The target is the Mth938-like domain-containing protein.

Target sequence: MAVPKIDSYHFGMIVIDGRPYLRDVIIYPDRVEGKWWREEGHSVAPADVWEVLQSPPEVLVIGQGSAGRMEVPDETRQRLRQAGIEVIAEPTARACETYHRLCEKRRVVAALHLTC

Starting nanobody, numbered sequentially along the chain: QVQLQESGGGLVQPGGSLRLSCAASGRTSGPIIMGWFRQAPGKGREFVASIHVNFDVTDYTDSVKGRFTISRDNAKNTMYLQMNNLKPEDTATYYCARFGSSGSSYGEESYSHWGQGTQVTVSS

Structure prediction before any mutation:
């Protein structure tokens, strides 16, 4: 019913709906996946967002880590855009702000890397 | 430079308890994430537990949930692992570690500083 709310983000930790997470997360409109794993820690491959590609939101917000160092390769961006998804990739603190602006107005998924 | 020293290991019977300590020394702005790993004979080093020291947020591998508790005392710059209801499968060398800056809090490759290890043996 209500979309998940990010209460706070700090290096290595995020609080969503009062629950703390120490691992990377994907926020879907109806749930939080608290164990988002990637084959390459500093890169997002299409396989790392497979569920997003199978049930496309309007917007995927990608938090690239505290310093914005996680890469979103052109292949991944192209696959997402081909699925009709608007991709916004930003340092994670900024990505959290973008999620807040959009999450109640559009179908948004946020995939957030919590460290560097 | 940061130095980590584990203590509190030993021989204990199944069902018993031990409390491990990890004392950190040296000049630092303070670790953000600290962790415990263990290595059984003939196996790789595996994640046990981690803690975000500023918020006391914890994480555990599934096999120790409900039995182990990671905690810390910032005034003493010490991290603890309370291990209850110990099983023979918990036998291992236990290492404390300090997270570097990138990667996952459960991946050993993401940790930059390691203690020398303390032995825990669970045997009847």
């Amino acid at each position: 019913m209500a979309v998940p709310k990010i209460d706070s983000y700090h290096f290595g930790m995020i609080v969503i709906d009062g629950r703390p997470y120490l691992r990377d997360v994907i926020i879907y409109p109806d749930r939080v996946e608290g164990k988002w794993w990637r084959e390459e820690g500093h890169s997002v491959a299409p396989a790392d967002v497979w569920e997003v590609l199978q049930s496309p939101p309007e917007v995927l917000v990608i938090g690239q880590g505290s310093a914005g160092r996680m890469e979103v390769p052109d292949e991944t961006r192209q696959r997402l855009r081909q699925a009709g998804i608007e991709v916004i990739a930003e340092p994670t603190a900024r990505a959290c702000e973008t999620y807040h602006r959009l999450c109640e107005k559009r179908r948004v998924v946020a995939a957030l890397h919590l460290t560097c | 430079q940061v130095q980590l020293q584990e203590s509190g290991g030993g021989l204990v019977q199944p069902g018993g308890s031990l409390r491990l300590s990890c004392a950190a020394s040296g000049r630092t702005s303070g670790p953000i994430i600290m962790g415990w790993f263990r290595q059984a004979p003939g196996k790789g080093r595996e994640f046990v537990a981690s803690i975000h020291v500023n918020f006391d947020v914890t994480d555990y591998t599934d096999s120790v949930k409900g039995r182990f508790t990671i905690s810390r005392d910032n005034a003493k710059n010490t991290m603890y692992l309370q291990m209850n209801n110990l099983k023979p499968e918990d036998t291992a060398t236990y290492y404390c570690a300090r997270f570097g800056s990138s990667g996952s809090s459960y991946g050993e490759e993401s940790y930059s500083h390691w203690g020398q290890g303390t032995q825990v043996t669970v045997s009847s």

Every structure and outcome here is a model's prediction, not an experimental measurement.

Round 1 mutates G to L at position 103, in the binder's CDR3 loop, and predicted binding is greatly weakened relative to the starting design, our template. The glycine's backbone hydrogen bonds to target T115, while the leucine variant has no reliable pose. This version of the loop may need glycine's small size or flexibility.

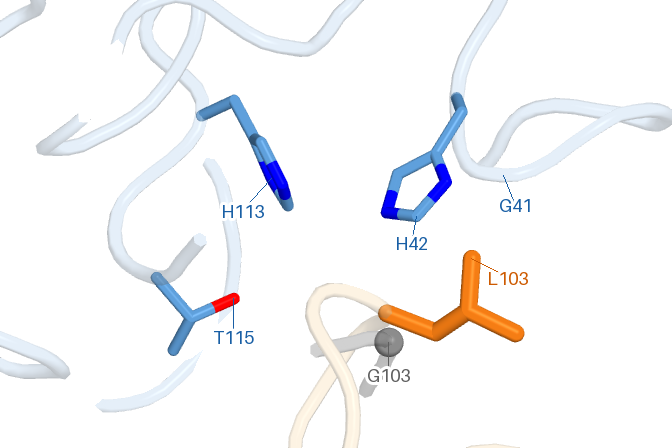
G to L at position 103 near target G41, H42 and T115, with the old side chain gray, the new one orange and target residues blue. Each close-up shows one of several predicted models, with close polar atoms joined by dashes; the text counts only contacts that most of the models share.

Round 2 tries F to T at position 99, also in CDR3, and the modelled binding is far looser than the template's. The phenylalanine rests against target F11 and T115. Threonine gives no convincing complex, probably because a small polar side chain cannot cover the same hydrophobic surface.

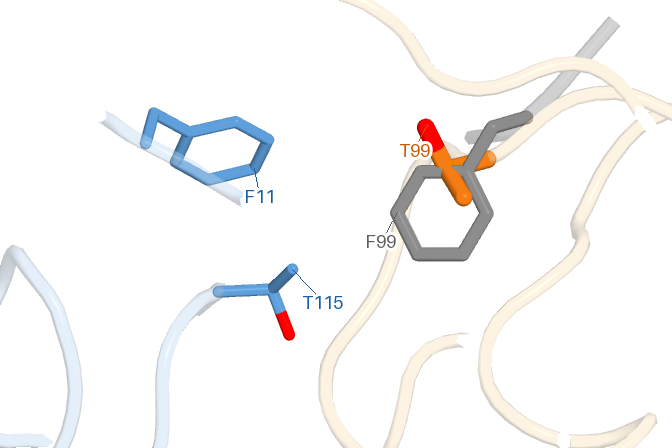
F to T at position 99, beside target F11 and T115.

Given S to Y at position 104 in round 3, the model expects improved binding. This CDR3 serine had no lasting contact with the target. Tyrosine reaches target D24, W37, R38 and G41 and hydrogen bonds to the backbone of R38. A broad ring with a polar tip seems well suited to this mix of aromatic and charged residues, and the variant becomes the template.

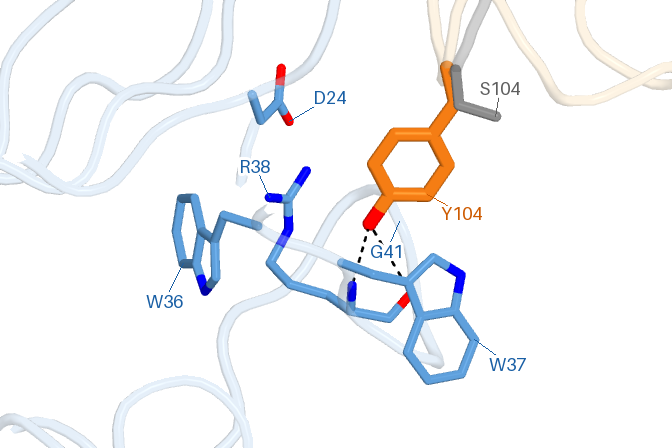
S to Y at position 104, among target D24, W36, W37, R38 and G41.

Round 4 combines F to Y at position 55, S to G at position 101 and G to L at position 103, and the prediction is much weaker binding. In the template, binder F55 in CDR2 lies against target H10 and M13, while the backbones of binder S101 and G103 bond to target C116 and T115, respectively. The variant cannot be placed reliably. Leucine is a suspect, given round 1.

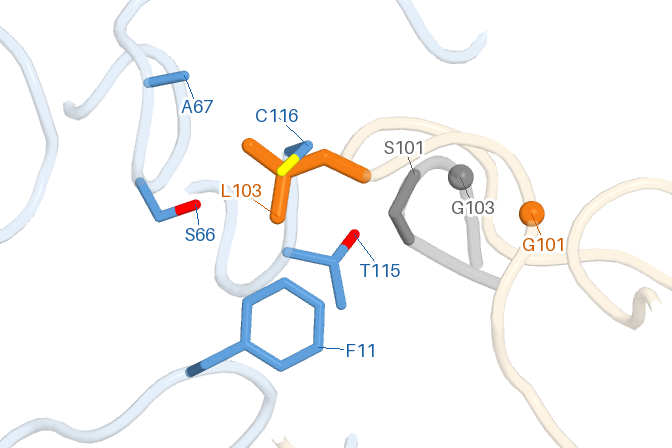
G to L at position 103 and S to G at position 101, overlaid on the earlier pose near target F11, T115 and C116.

Round 5 pairs G to L at position 103 with S to P at position 105, and binding is computed to be far looser. Binder S105 hydrogen bonds to the backbone of target L22. Proline removes the hydroxyl and stiffens the loop, but without a trustworthy pose its effect cannot be separated from leucine's.

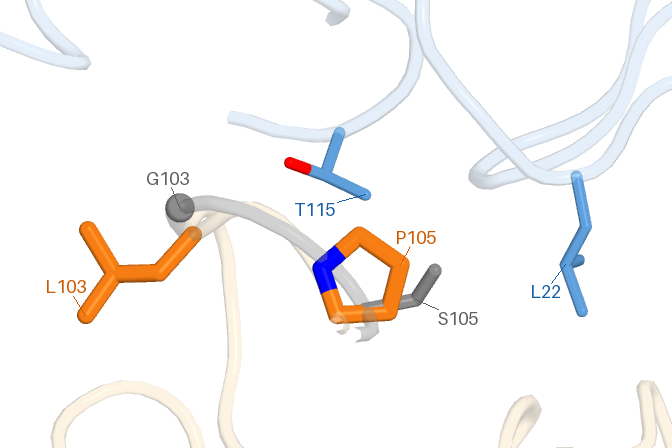
G to L at position 103 and S to P at position 105, overlaid on the earlier pose near target L22 and T115.

With S to D at position 102 and G to L at position 103 in round 6, expected binding is sharply diminished. Binder S102 touches target C116, next to the glycine's bond with target T115. Adding charge and bulk together may disturb this stretch, though no clear pose emerges to show how.

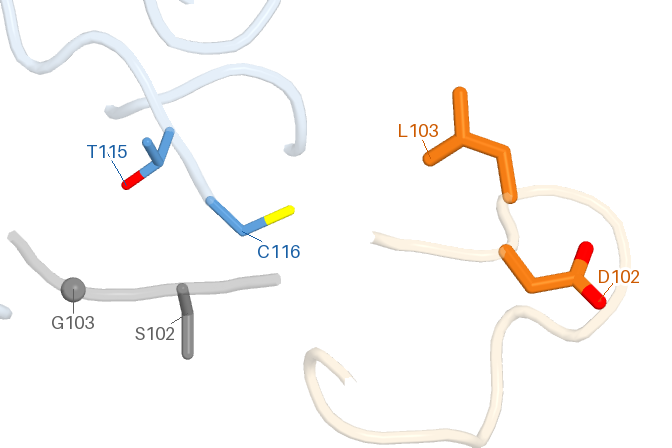
S to D at position 102 and G to L at position 103, overlaid on the earlier pose near target T115 and C116.

Round 7 mutates F to W at position 55 and G to D at position 103, and predicted binding is greatly weakened. The model finds no dependable pose. Tryptophan might crowd target H10 and M13, or aspartate might upset the backbone bond to target T115.

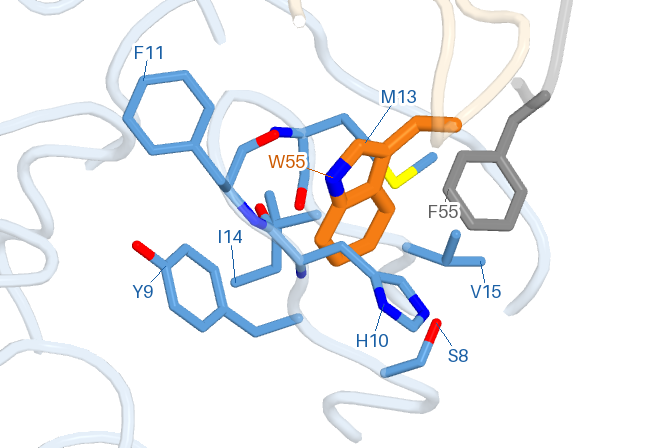
F to W at position 55, overlaid on the earlier pose near target H10, F11 and M13.

Round 8 tries G to L at position 103 alone, and the modelled complex is far looser than the template. As in round 1, a glycine bonded to target T115 gives way to an uncertain pose. Having Y104 in the binder is evidently not enough to accommodate leucine.

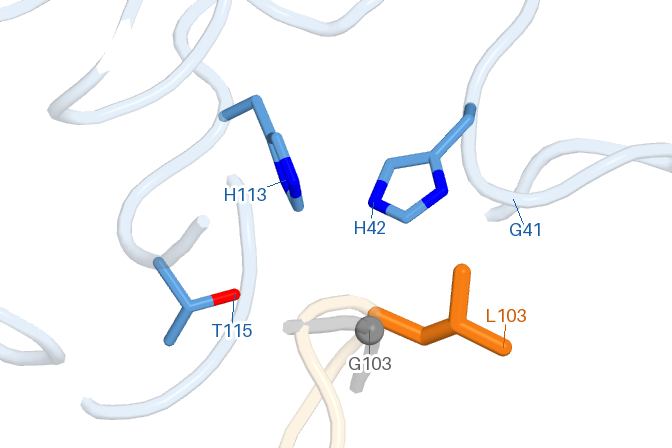
G to L at position 103, beside target G41, H42, H113 and T115.

Given I to V at position 51, F to Q at position 99 and S to Y at position 105 in round 9, the model expects much poorer binding. Binder I51, in CDR2, has no consistent target contact, whereas binder F99 meets target F11 and T115, and binder S105 bonds to target L22. The variant has no credible pose. Losing the ring at 99 could be enough, as in round 2.

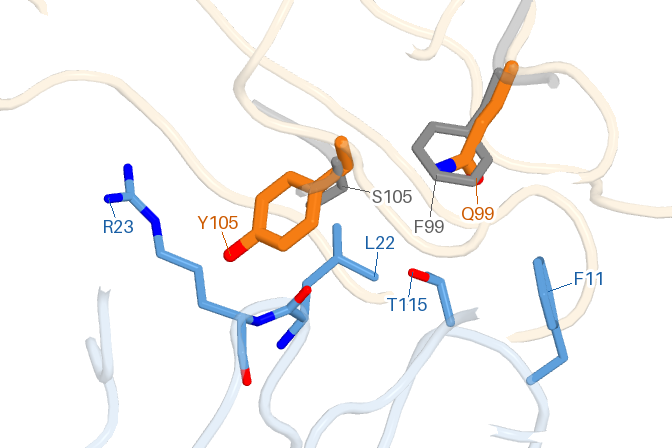
S to Y at position 105 and F to Q at position 99, overlaid on the earlier pose near target F11, L22, R23 and T115.

Round 10 combines F to Y at position 55, S to G at position 101 and Y to T at position 106, and predicted binding improves. Binder Y55 still lies against target H10 and M13, and adds a hydrogen bond to H10. Binder G101 keeps the backbone bond to target C116, which needs no side chain. In CDR3, T106 stays against target R23 but gives up target W37. The new hydrogen bond plausibly helps, though no mutation is tested alone. All three enter the template.

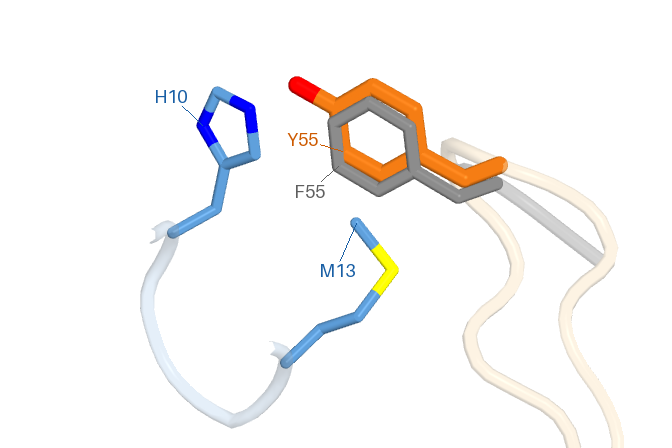
F to Y at position 55, beside target H10 and M13.

Round 11 pairs G to L at position 103 with S to P at position 105, and binding is computed to be tighter than the template's. Leucine keeps the backbone bond to target T115, adds another to target C116 and nestles against target G41 and H42. Proline trades the bond to target L22 for contact with T115. Both are carried forward.

This same pair fares badly in round 5, and only the mutations from round 10 distinguish the two cases. Perhaps glycine at 101 or the smaller residue at 106 lets the loop settle differently. A mutation's effect can reverse when its surroundings change.

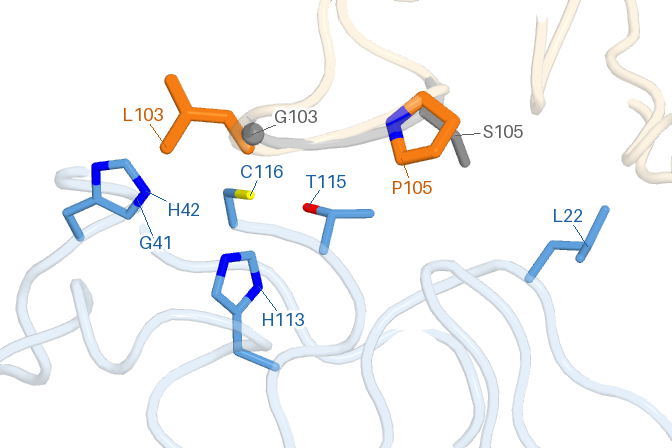
G to L at position 103 and S to P at position 105, among target L22, G41, H42, T115 and C116.

With I to T at position 33, H to M at position 52 and F to S at position 99 in round 12, expected binding drops steeply. Binder I33, in CDR1, only grazes target G12, but H52 in CDR2 touches target L22 and hydrogen bonds to the backbone of target F11. No reliable pose emerges. Methionine is a poor hydrogen bonding partner and serine lacks a ring, so the binder may lose two holds on target F11 at once.

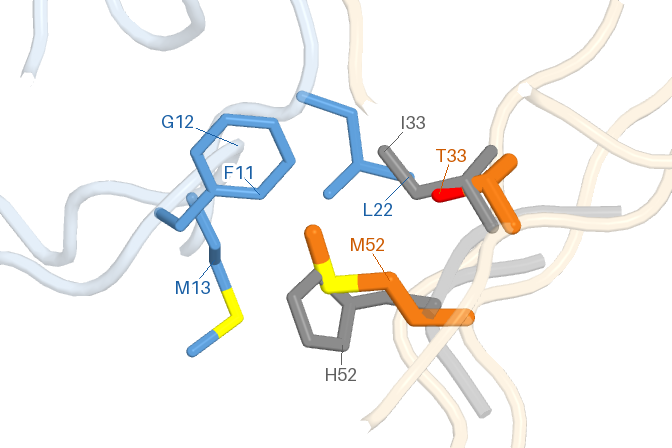
H to M at position 52 and I to T at position 33, overlaid on the earlier pose near target F11, G12 and L22.

Round 13 mutates I to V at position 32, G to M at position 101 and T to Q at position 106, and the prediction is much weaker binding. In CDR1, the shorter valine loses isoleucine's contact with target F11. Methionine picks up contact with that ring and keeps the bond to target C116, while glutamine still meets target R23. These modest shifts do not readily explain so large a drop.

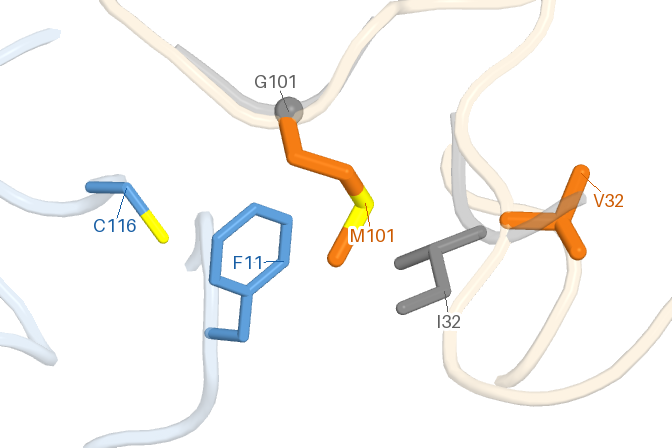
G to M at position 101 and I to V at position 32, beside target F11 and C116.

Round 14 tries F to G at position 99, and modelled binding is far looser. The side chain that met target F11 and T115 is gone, and the binder has no well-defined pose. Like round 2, this single mutation suggests the ring is an anchor.

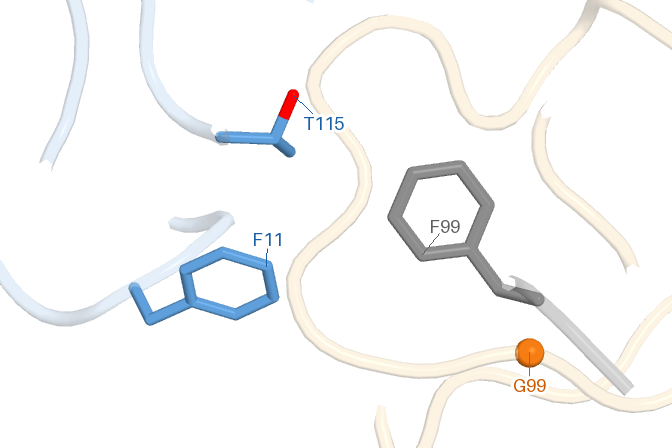
F to G at position 99, overlaid on the earlier pose near target F11 and T115.

Given I to F at position 32, G to H at position 101 and L to S at position 103 in round 15, the model expects greatly diminished binding. Binder F32 does not keep the contact with target F11. Histidine touches target C116, and serine retains target G41, H42 and T115, but both backbone bonds to C116 disappear. Binder S102 gains a backbone bond to target T115, while binder P105 loses touch with it. The loop appears to settle into a less favorable arrangement.

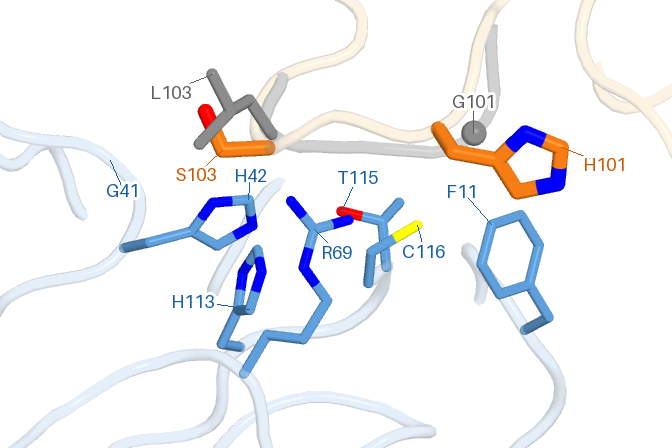
L to S at position 103 and G to H at position 101, among target G41, H42, T115 and C116.

Round 16 pairs Y to H at position 55 with S to G at position 102, and predicted binding is much weakened. In the template, binder Y55 engages target H10 and M13, and binder S102 hydrogen bonds to target R69. The smaller ring or the lost serine hydroxyl could be responsible, but the pose is too uncertain to tell.

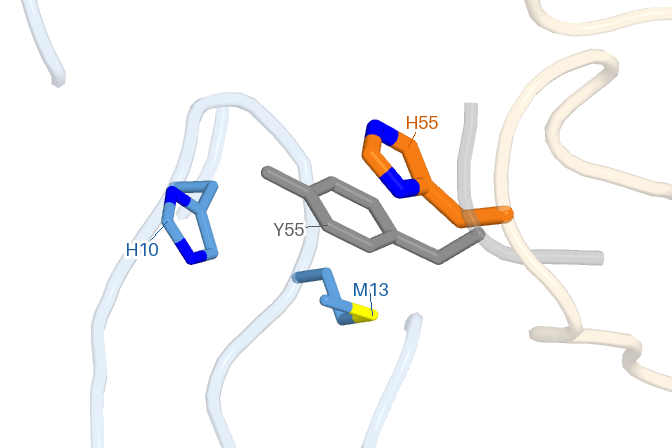
Y to H at position 55, overlaid on the earlier pose near target H10 and M13.

Round 17 combines Y to F at position 55, D to A at position 59 and S to K at position 102, and binding is computed to be far looser. The mutations remove the hydroxyl facing target H10, delete a CDR2 salt bridge to target R23 and put a positive charge where serine bonded to target R69. There is no convincing pose, but since earlier templates tolerate F55, the charge changes are likelier causes.

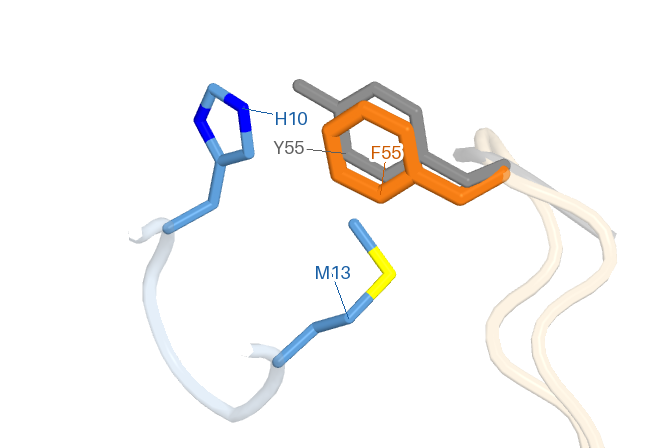
Y to F at position 55, overlaid on the earlier pose near target H10 and M13.

The best design is the template from round 11, predicted to bind far better than the start. Its new residues are Y55, G101, L103, Y104, P105 and T106.

Final sequence: QVQLQESGGGLVQPGGSLRLSCAASGRTSGPIIMGWFRQAPGKGREFVASIHVNYDVTDYTDSVKGRFTISRDNAKNTMYLQMNNLKPEDTATYYCARFGGSLYPTGEESYSHWGQGTQVTVSS

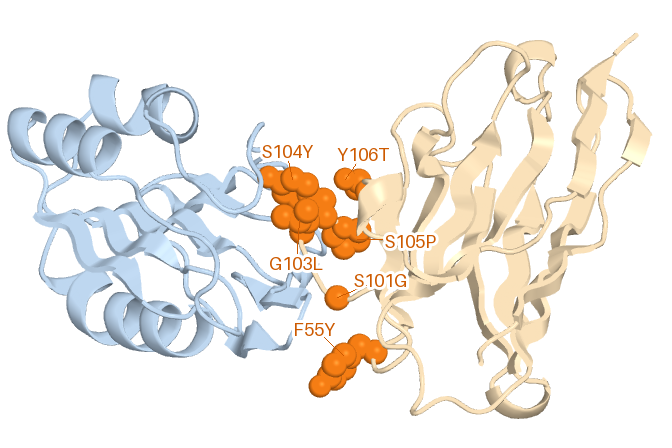
The whole final complex, with the target pale blue, the binder pale orange and side chains that differ from the start as orange spheres.

The predictions favor a binder that covers the target's hydrophobic F11, M13 and L22. Binder I32, H52 and F99 gather around target F11, with the clearest case for keeping the ring at 99. Binder V57 lies against target M13, P20 and L22, and tyrosine at 55 offers both a ring and a hydrogen bond to target H10. Polar partners complete the surface: binder D59 and D62 form salt bridges with target R23 and K35, respectively, and binder S102 bonds to target R69.

In CDR3, the predictions favor tyrosine at 104 against target W37 and R38, and a backbone that can bond to target T115 and C116. Leucine at 103 and proline at 105 are favored as a pair, but only in the binder that already has Y55, G101 and T106. The model disfavors small or polar replacements at 99. More tentatively, since these come bundled with other mutations, it also disfavors bulky residues at 101, charges at 102 or 103, and losing the acid at 59.